Designing a minibinder against Pseudomonas Immunity protein 50

Target, Immunity protein 50 from Pseudomonas: MRPLEMSFEGIEKLSIIPDFDFYNLNLVLGLSLQRENMGHAVDTYRVTLEMLYESEQSAFEVVLEFTGVRRLVVPDVCGSFYLSEVEVDDVSADQLEGVKYSLKDYGGTGFEVLAREFSVVSCKQNL

Starting binder: MKLKLLELNISNRTGLVIAVFIDEEKDPDKKIELIYEVDGSFEITVLEDGESTAKIKRKPKKLN

Predicted structure:
Amino acid sequence: MRPLEMSFEGIEKLSIIPDFDFYNLNLVLGLSLQRENMGHAVDTYRVTLEMLYESEQSAFEVVLEFTGVRRLVVPDVCGSFYLSEVEVDDVSADQLEGVKYSLKDYGGTGFEVLAREFSVVSCKQNL
Amino acid sequence: MKLKLLELNISNRTGLVIAVFIDEEKDPDKKIELIYEVDGSFEITVLEDGESTAKIKRKPKKLN
């Protein structure tokens, strides 16, 4: 499996997951959103995702953070919050003002985040 | 009225969705809190200066 082809803060924290691929980061355990800049500029948000990465032998809790969020699409969560085909991309070349990162589920839910910043906050093996 | 989302929390551990809205232009002291459970039940609470002044509750409809 190829290593990640993009750079983001906290990428080294994923090193405990062998052959890490965002495609296998599927179950959303929690989502938190808070508005960043009250009252003046274009509204932006901080979004935190707590997710479960399962492999055949182990599970990892991965916390992702997006800041400067300009778009968030949340699917109907009455059932499960499961993203089956996640991709994270550097979209700087698309020249959207204030957006560098995209996380999107291509598996049919339509979940999407467009953000200025993206980081891995923590990655811990579930015991 | 132009409501803006202030906060959103979704937890699979508790089964709760909590959203907080405000109208910054007309009534910034009033917040509208929606508490939604993944079984489809919900509660809407109007908060003024941090205190509840109204509540609406609904039981879930059966869904697939």

All structures and outcomes here are computed, and none has been measured in an experiment.

Design 1. If the binder takes on the substitution asparagine 9 to threonine, its engagement with the target will likely be preserved. Position 9 lies in the binder's first strand, where either side chain only grazes the target's Leu31 and Ser32. Threonine generally suits strands, but it adds no contact here, and the starting binder remains the parent sequence.

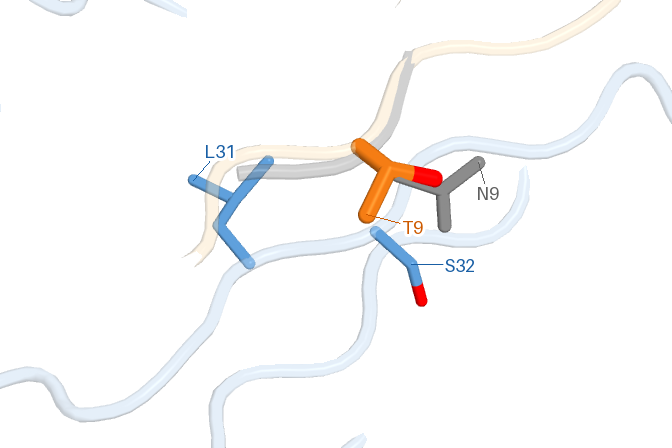
Asparagine 9 to threonine, with the old side chain in gray, the new one in orange and the target's Leu31 and Ser32 in blue. Only one of the repeated predictions is pictured each time, with dashes for its possible hydrogen bonds; the description keeps to bonds found in a majority of the models.

Design 2. Carrying serine 11 to glycine, the binder is predicted to attach about as firmly as the parent sequence. The serine, also in the first strand, makes only faint contact with the target's Leu29 and Gly30. The variant cannot be placed reliably on the target, so what glycine does there is uncertain. Serine stays.

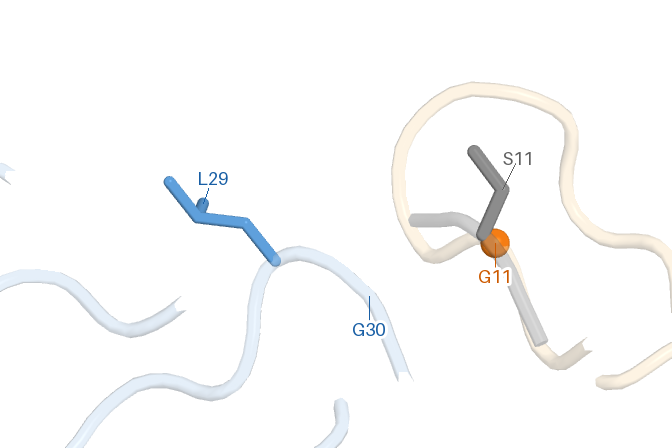
Serine 11 to glycine, beside the target's Leu29 and Gly30.

Design 3. Grafting valine 38 to leucine and isoleucine 44 to phenylalanine onto the parent sequence improves its predicted grip on the target. In the binder's fourth strand, Ile44 has no lasting contact, whereas Phe44 rests against the target's Val74 and forms a backbone hydrogen bond with it. Loop position 38 gives up a light touch on the target's Val77, while the binder's Gly40 gains a backbone hydrogen bond to that residue. Closer pairing with the target's backbone may explain the gain, though neither substitution can be credited alone. This design becomes the parent sequence.

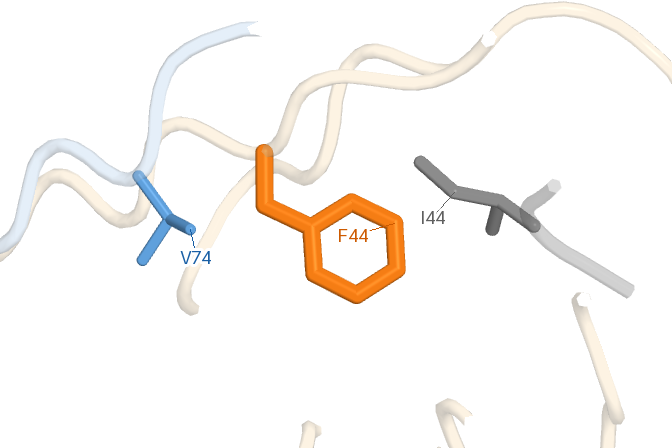
Isoleucine 44 to phenylalanine at the target's Val74, with the old binder laid onto the new pose.

Design 4. With aspartate 49 to lysine in place, modelled binding is weaker than for the parent sequence. The aspartate sits in a loop that brushes the target's Val42, Asp43 and Arg70. A positive charge may be unwelcome near that arginine, but the variant has no trustworthy pose against which to check the idea. The substitution is dropped.

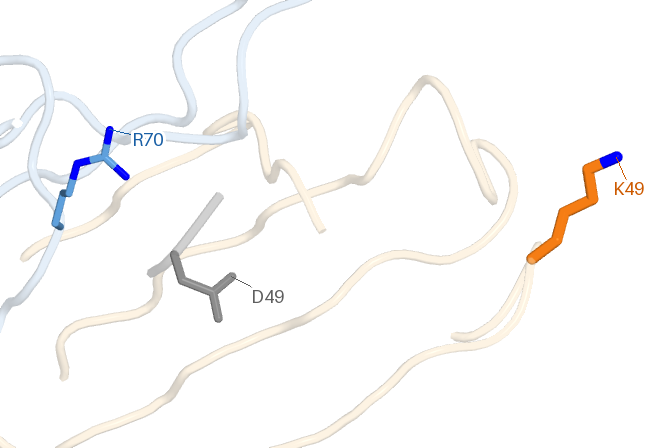
Aspartate 49 to lysine near the target's Arg70, with the variant laid onto the earlier pose.

Design 5. Changing arginine 58 to phenylalanine makes no real difference to predicted binding. Neither side chain keeps contact with the target from this spot in the fifth strand. Elsewhere, the binder's Ile10 comes away from the target's Val74, and its Gly40 loses the hydrogen bond to the target's Val77, at no evident cost. The parent sequence stands.

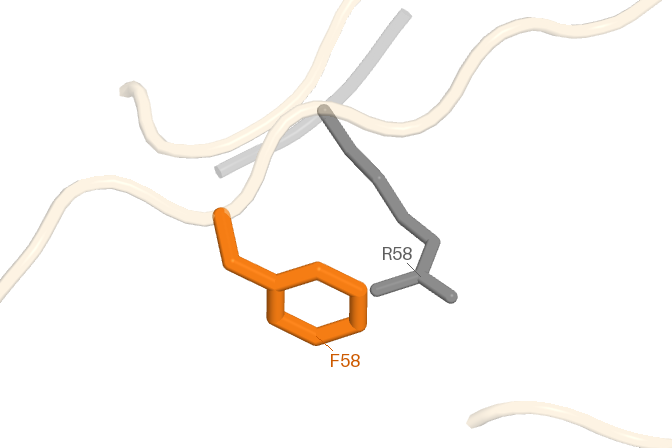
Arginine 58 to phenylalanine, with the old binder laid onto the new pose and no target residue near enough to draw.

Design 6. If the binder takes on glutamate 43 to histidine, its engagement is expected to be preserved. This fourth-strand glutamate skims the target's Val74, Pro75 and Asp76, and histidine skims only the valine and aspartate. The binder's Phe44 replaces its Val46 against the target's Leu72, and its Leu38 settles on the target's Val77. The reshuffle brings no net benefit, and glutamate stays.

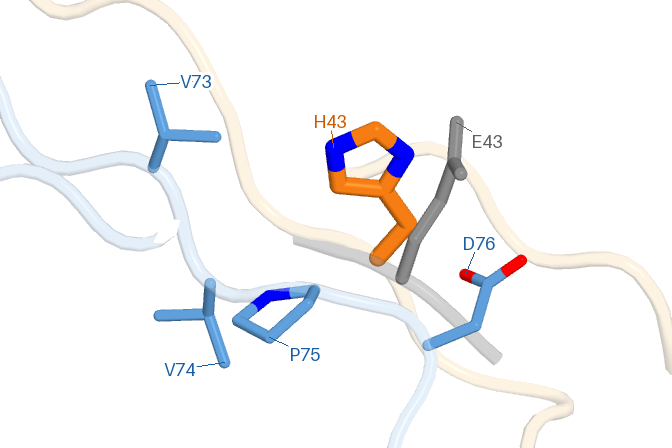
Glutamate 43 to histidine, alongside the target's Val73, Val74, Pro75 and Asp76.

Design 7. Carrying asparagine 9 to leucine, the binder is predicted to attach with much the same firmness. Where asparagine only grazes the target's Leu31 and Ser32, leucine lies against the serine, and the binder's Asn12 gains a hydrogen bond to the backbone of the target's Ser80. Together with the threonine result, this suggests a tolerant position. The parent sequence keeps asparagine.

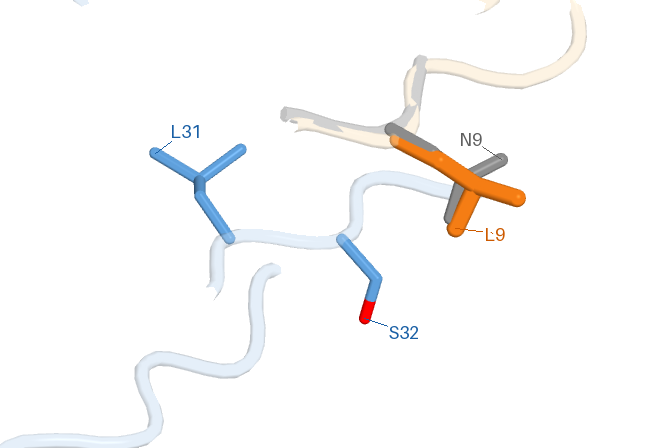
Asparagine 9 to leucine, next to the target's Leu31 and Ser32.

Design 8. Grafting phenylalanine 42 to arginine onto the parent sequence loosens its modelled grip. This fourth-strand phenylalanine lightly touches the target's Pro75, Asp76 and Val77, while arginine finds no stable partner, even with the aspartate nearby. The binder shifts, its Gly40 and Phe44 lose their backbone hydrogen bonds to the target's Val77 and Val74, and its Ile10 leaves the latter. The nonpolar ring probably helps seat the strand in a way that a flexible, charged side chain cannot. Phenylalanine stays.

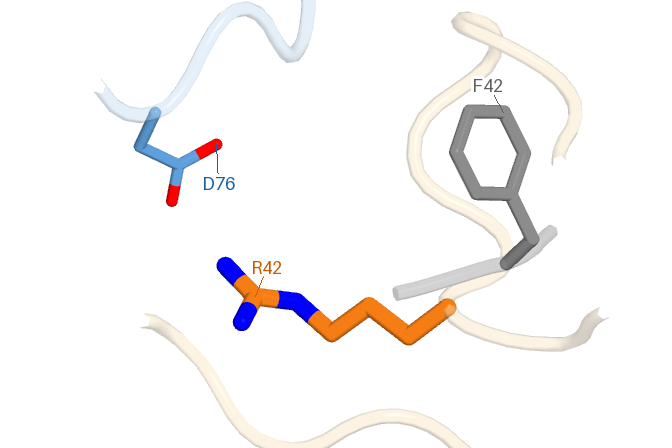
Phenylalanine 42 to arginine near the target's Asp76, with the old binder laid onto the new pose.

Design 9. With glutamate 7 to asparagine and phenylalanine 42 to tyrosine in place, predicted binding is weaker than for the parent sequence. Position 7, in the first strand, stays in marginal contact with the target's Leu33 and Gln34. The binder's Tyr42 and Leu38 now press against the target's Val77, but its Gly40 loses the backbone hydrogen bond there. The loss in predicted binding cannot be assigned to either substitution, and both are dropped.

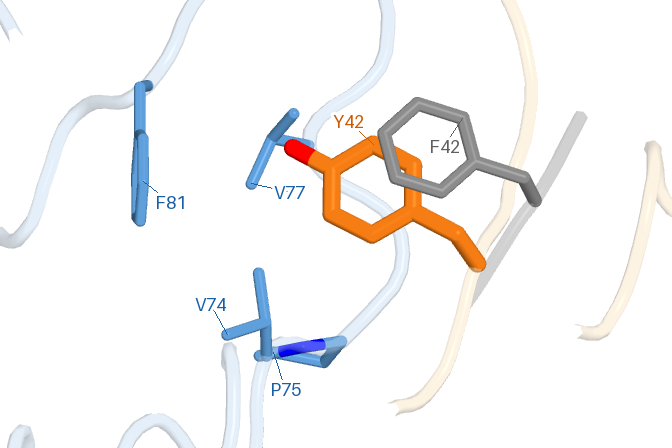
Phenylalanine 42 to tyrosine, among the target's Val74, Pro75, Val77 and Phe81.

Design 10. Changing leucine 6 to tyrosine and glutamate 48 to tyrosine makes computed binding essentially no different. In the first strand, Tyr6 keeps the backbone hydrogen bond to the target's Arg35 and adds packing against it. Loop position 48 goes from brushing the target's Arg70 and Arg71 to lying against its Tyr45 and Arg70 and hydrogen bonding to its Asp43 backbone. The binder's Leu38 also meets the target's Val77. Losses may offset these gains, since the binder's Gly40 and Val46 let go of the target's Val77 and Leu72, respectively. Neither tyrosine is kept.

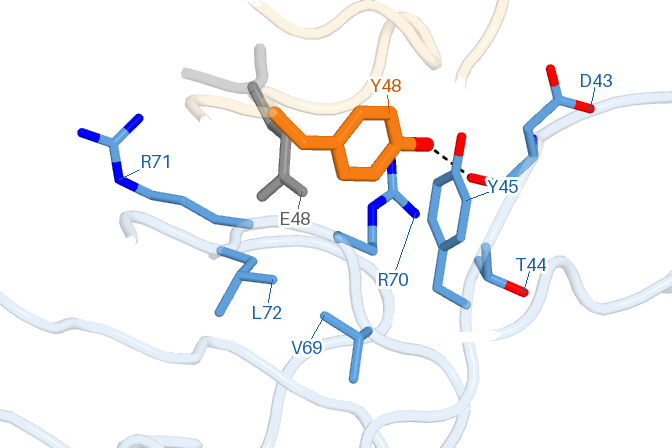
Glutamate 48 to tyrosine near the target's Asp43, Tyr45 and Arg70, with the old binder laid onto the new pose.

Design 11. If the binder takes on glycine 50 to lysine and lysine 59 to leucine, its engagement will likely be preserved. Position 50 in the fifth strand and position 59 in a loop hold no lasting contact with the target before or after. At the target's Val77, packing by the binder's Leu38 replaces the hydrogen bond from its Gly40. The parent sequence is unchanged.

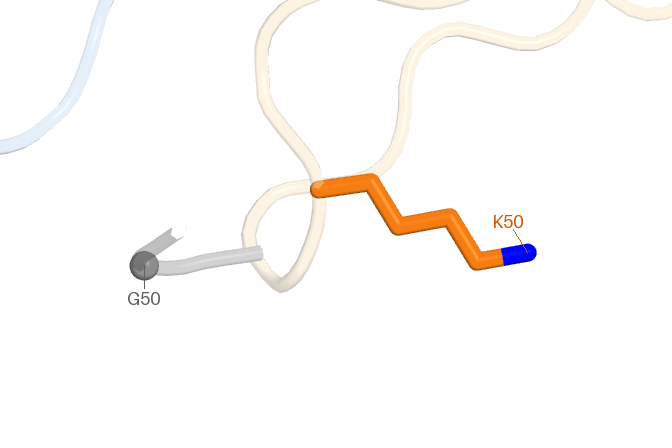
Glycine 50 to lysine, with the old binder laid onto the new pose and no target residue within drawing range.

Design 12. Carrying leucine 47 to aspartate, the binder is predicted to attach far more firmly. Both side chains merely graze the target's Arg70 from the fourth strand, so direct contact does not explain the size of the gain, although attraction between opposite charges may contribute. The pose shifts, bringing the binder's Glu7, Asn12 and Leu38 against the target's Gln34, Phe81 and Val77, respectively. The binder's Lys4 also escapes the like charge of the target's Arg35, while its Gly40 and Phe44 lose their backbone hydrogen bonds to the target's Val77 and Val74. The benefit plausibly comes from this overall reseating, and the design becomes the parent sequence.

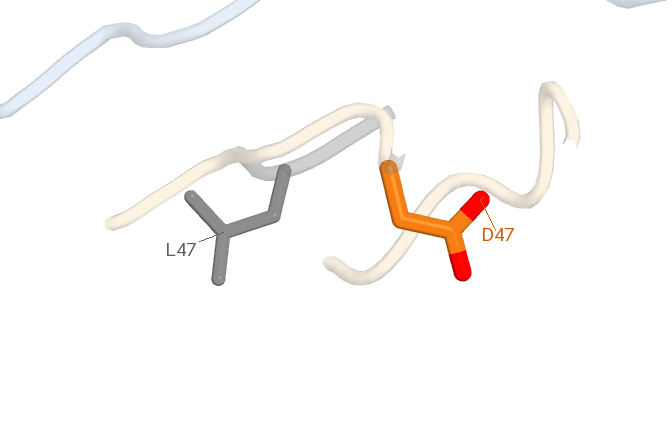
Leucine 47 to aspartate, with the old binder laid onto the new pose and no target residue close enough to show.

Design 13. Grafting serine 41 to lysine and glutamate 43 to phenylalanine onto the parent sequence greatly loosens its predicted grip. In the binder's fourth strand, Ser41 fits against the target's Pro75, whereas lysine only brushes the target's Asp76. Position 43 trades a salt bridge with the target's Arg71 for packing against its Val73. The disturbance spreads, as the binder's Glu7, Phe42 and Ser52 lose contacts with the target's Gln34, Leu72 and Asp43, respectively. Added bulk may unsettle the strand, but either substitution could be responsible, and both are discarded.

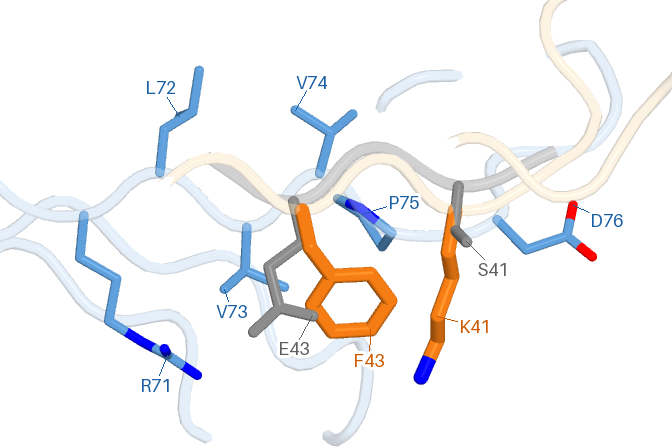
Serine 41 to lysine and glutamate 43 to phenylalanine, along the target's Arg71 through Asp76.

Design 14. With arginine 58 to phenylalanine in place, modelled binding is stronger than for the parent sequence. Arginine has no settled contact, while the ring just reaches the target's Val74. The binder's Leu6 gains packing against the target's Arg35, its Arg13 a salt bridge to the target's Glu61, and its Gly40 a backbone hydrogen bond to the target's Val77. Meanwhile, its Lys4 and Leu5 release the target's Asp43, Leu33 and Tyr45. The same substitution is neutral in design 5, so its value appears to depend on the pose that comes with the binder's Asp47. It joins the parent sequence.

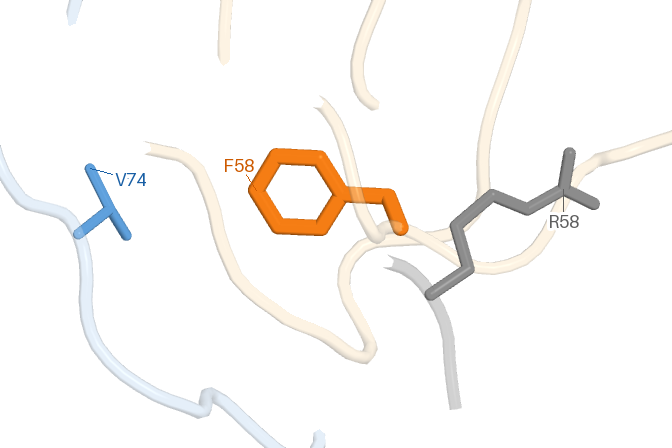
Arginine 58 to phenylalanine, near the target's Val74.

Design 15. Changing arginine 13 to asparagine makes predicted binding about the same. This loop arginine leans on the target's Leu29 and forms salt bridges with its Glu50 and Glu61, while asparagine retains only a light touch on the leucine. The charge pairs may be worth little because water competes for them. Arginine stays.

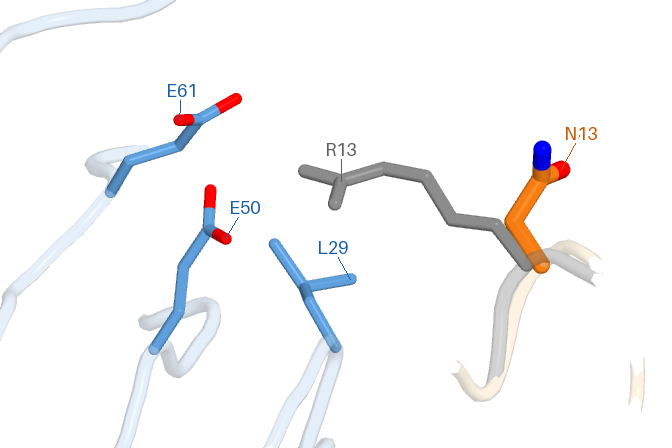
Arginine 13 to asparagine, with the target's Leu29, Glu50 and Glu61.

Design 16. If the binder takes on glycine 50 to asparagine, its engagement is expected to be preserved. Glycine scarcely reaches the target's Val42, whereas asparagine rests on it and hydrogen bonds to the target's Arg70. The backbone of the binder's Asp47 also bonds to that arginine. The contacts do not reveal why these additions bring no advantage, and glycine is retained.

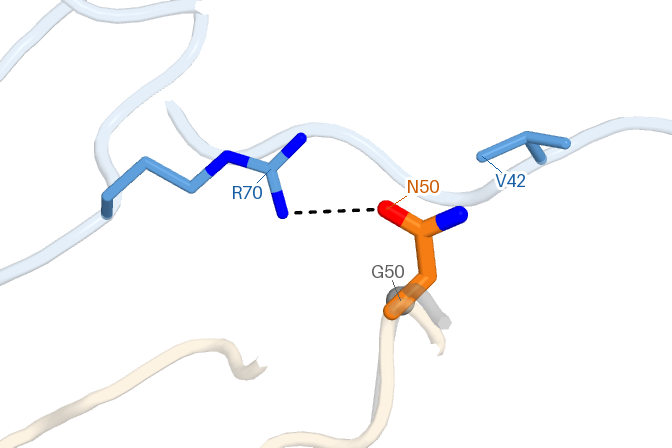
Glycine 50 to asparagine, beside the target's Val42 and Arg70.

Design 17. Carrying glutamate 43 to lysine, the binder is predicted to attach with about equal firmness. A salt bridge with the target's Arg71 gives way to like charges side by side, with no clear penalty. This suggests that losing the bridge does not by itself explain the large drop in design 13. The parent sequence keeps glutamate.

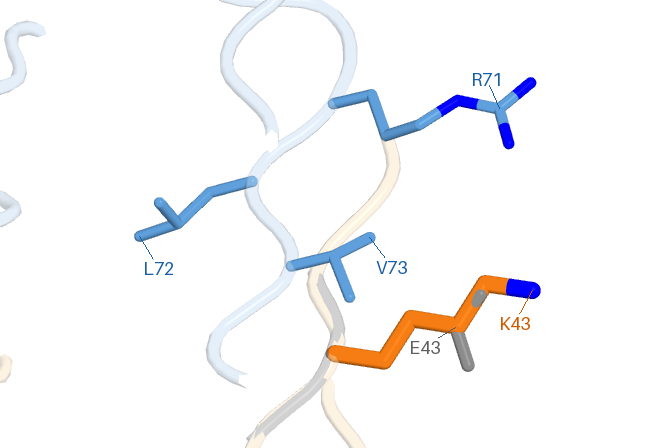
Glutamate 43 to lysine, by the target's Arg71, Leu72 and Val73.

Design 18. Grafting leucine 8 to isoleucine and asparagine 12 to phenylalanine onto the parent sequence leaves its computed grip about unchanged. In the first strand, Ile8 keeps the backbone hydrogen bond to the target's Leu33 but loses the packing. In the following loop, Phe12 keeps the backbone bond to the target's Leu29, gives up asparagine's bond to its Val28, and spreads over both residues and the target's Val77, Ser80 and Phe81. The binder's Leu38 moves from the target's Val77 to Gly79, and its Asp39 meets the target's Cys78. Its Ile10, however, leaves the target's Leu31 and Phe81, so gains and losses may cancel. Neither substitution is kept.

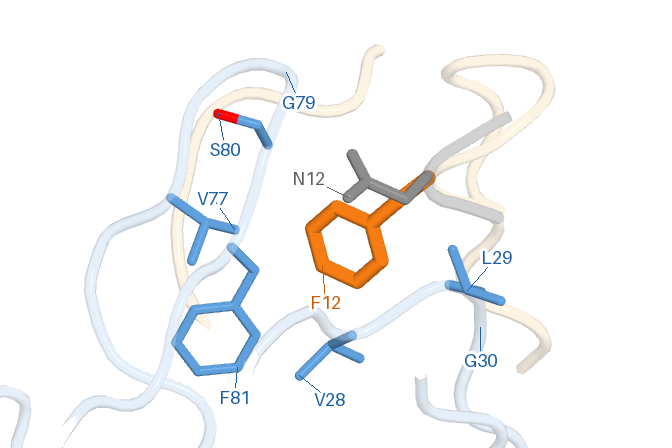
Asparagine 12 to phenylalanine, among target residues including Val28, Leu29, Val77, Ser80 and Phe81.

Design 19. With glutamate 48 to glutamine in place, predicted binding is about the same as for the parent sequence. Either loop residue makes only glancing contact with the target's Arg70 and Glu97, so the charge seems to matter little. The binder's Asn12 gains packing against the target's Phe81 without clear benefit, and glutamate stays.

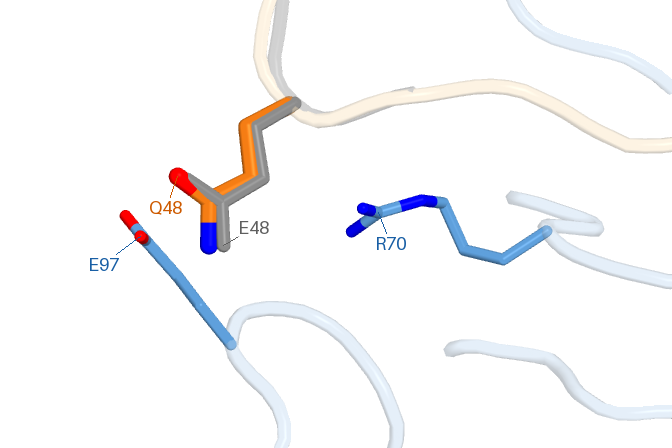
Glutamate 48 to glutamine, near the target's Arg70 and Glu97.

The best of the series is design 14, which is predicted to bind far better than the starting binder. It carries valine 38 to leucine, isoleucine 44 to phenylalanine, leucine 47 to aspartate and arginine 58 to phenylalanine, and its interface is modelled with confidence.

Final binder: MKLKLLELNISNRTGLVIAVFIDEEKDPDKKIELIYELDGSFEFTVDEDGESTAKIKFKPKKLN

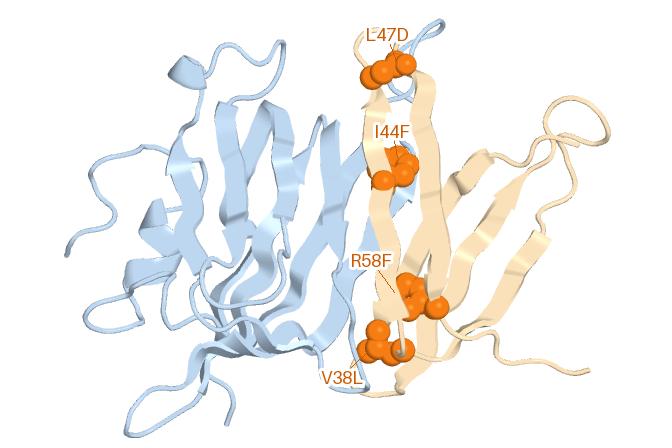
The whole final complex, with the target in pale blue, the binder in pale orange and the side chains that differ from the start as orange spheres.

The predictions favor a binder that pairs its strands with the target's backbone and covers the nearby nonpolar surface. Along the first strand and its loop, the binder's Leu6, Leu8, Ile10 and Asn12 pair with the target's Arg35, Leu33, Leu31 and Leu29. Along the fourth, its Gly40, Phe42, Phe44 and Val46 pair with the target's Val77, Val74, Leu72 and Arg70. This register differs from that of design 3, where the target's Val74 pairs with binder position 44.

For side chains, the favored binder has aliphatic residues at 8 and 10, against the target's Leu33, Leu31 and Phe81, and phenylalanines at 42 and 44, over its Leu33, Tyr45, Leu72 and Val74. Leucine at 38, a small serine at 41 and valine at 46 extend the packing. Aspartate at 47, and phenylalanine at 58 once that aspartate is present, help despite little direct contact, probably by influencing how the binder sits.

Binder positions 9, 13, 48 and 50 tolerate the substitutions tried, as does 43 when changed alone, and salt bridges at 13 and 43 each appear dispensable. The predictions argue against arginine at 42, against tyrosine at 42 combined with asparagine at 7, and against lysine at 49, though that variant's pose is uncertain. They most strongly disfavor lysine at 41 combined with phenylalanine at 43.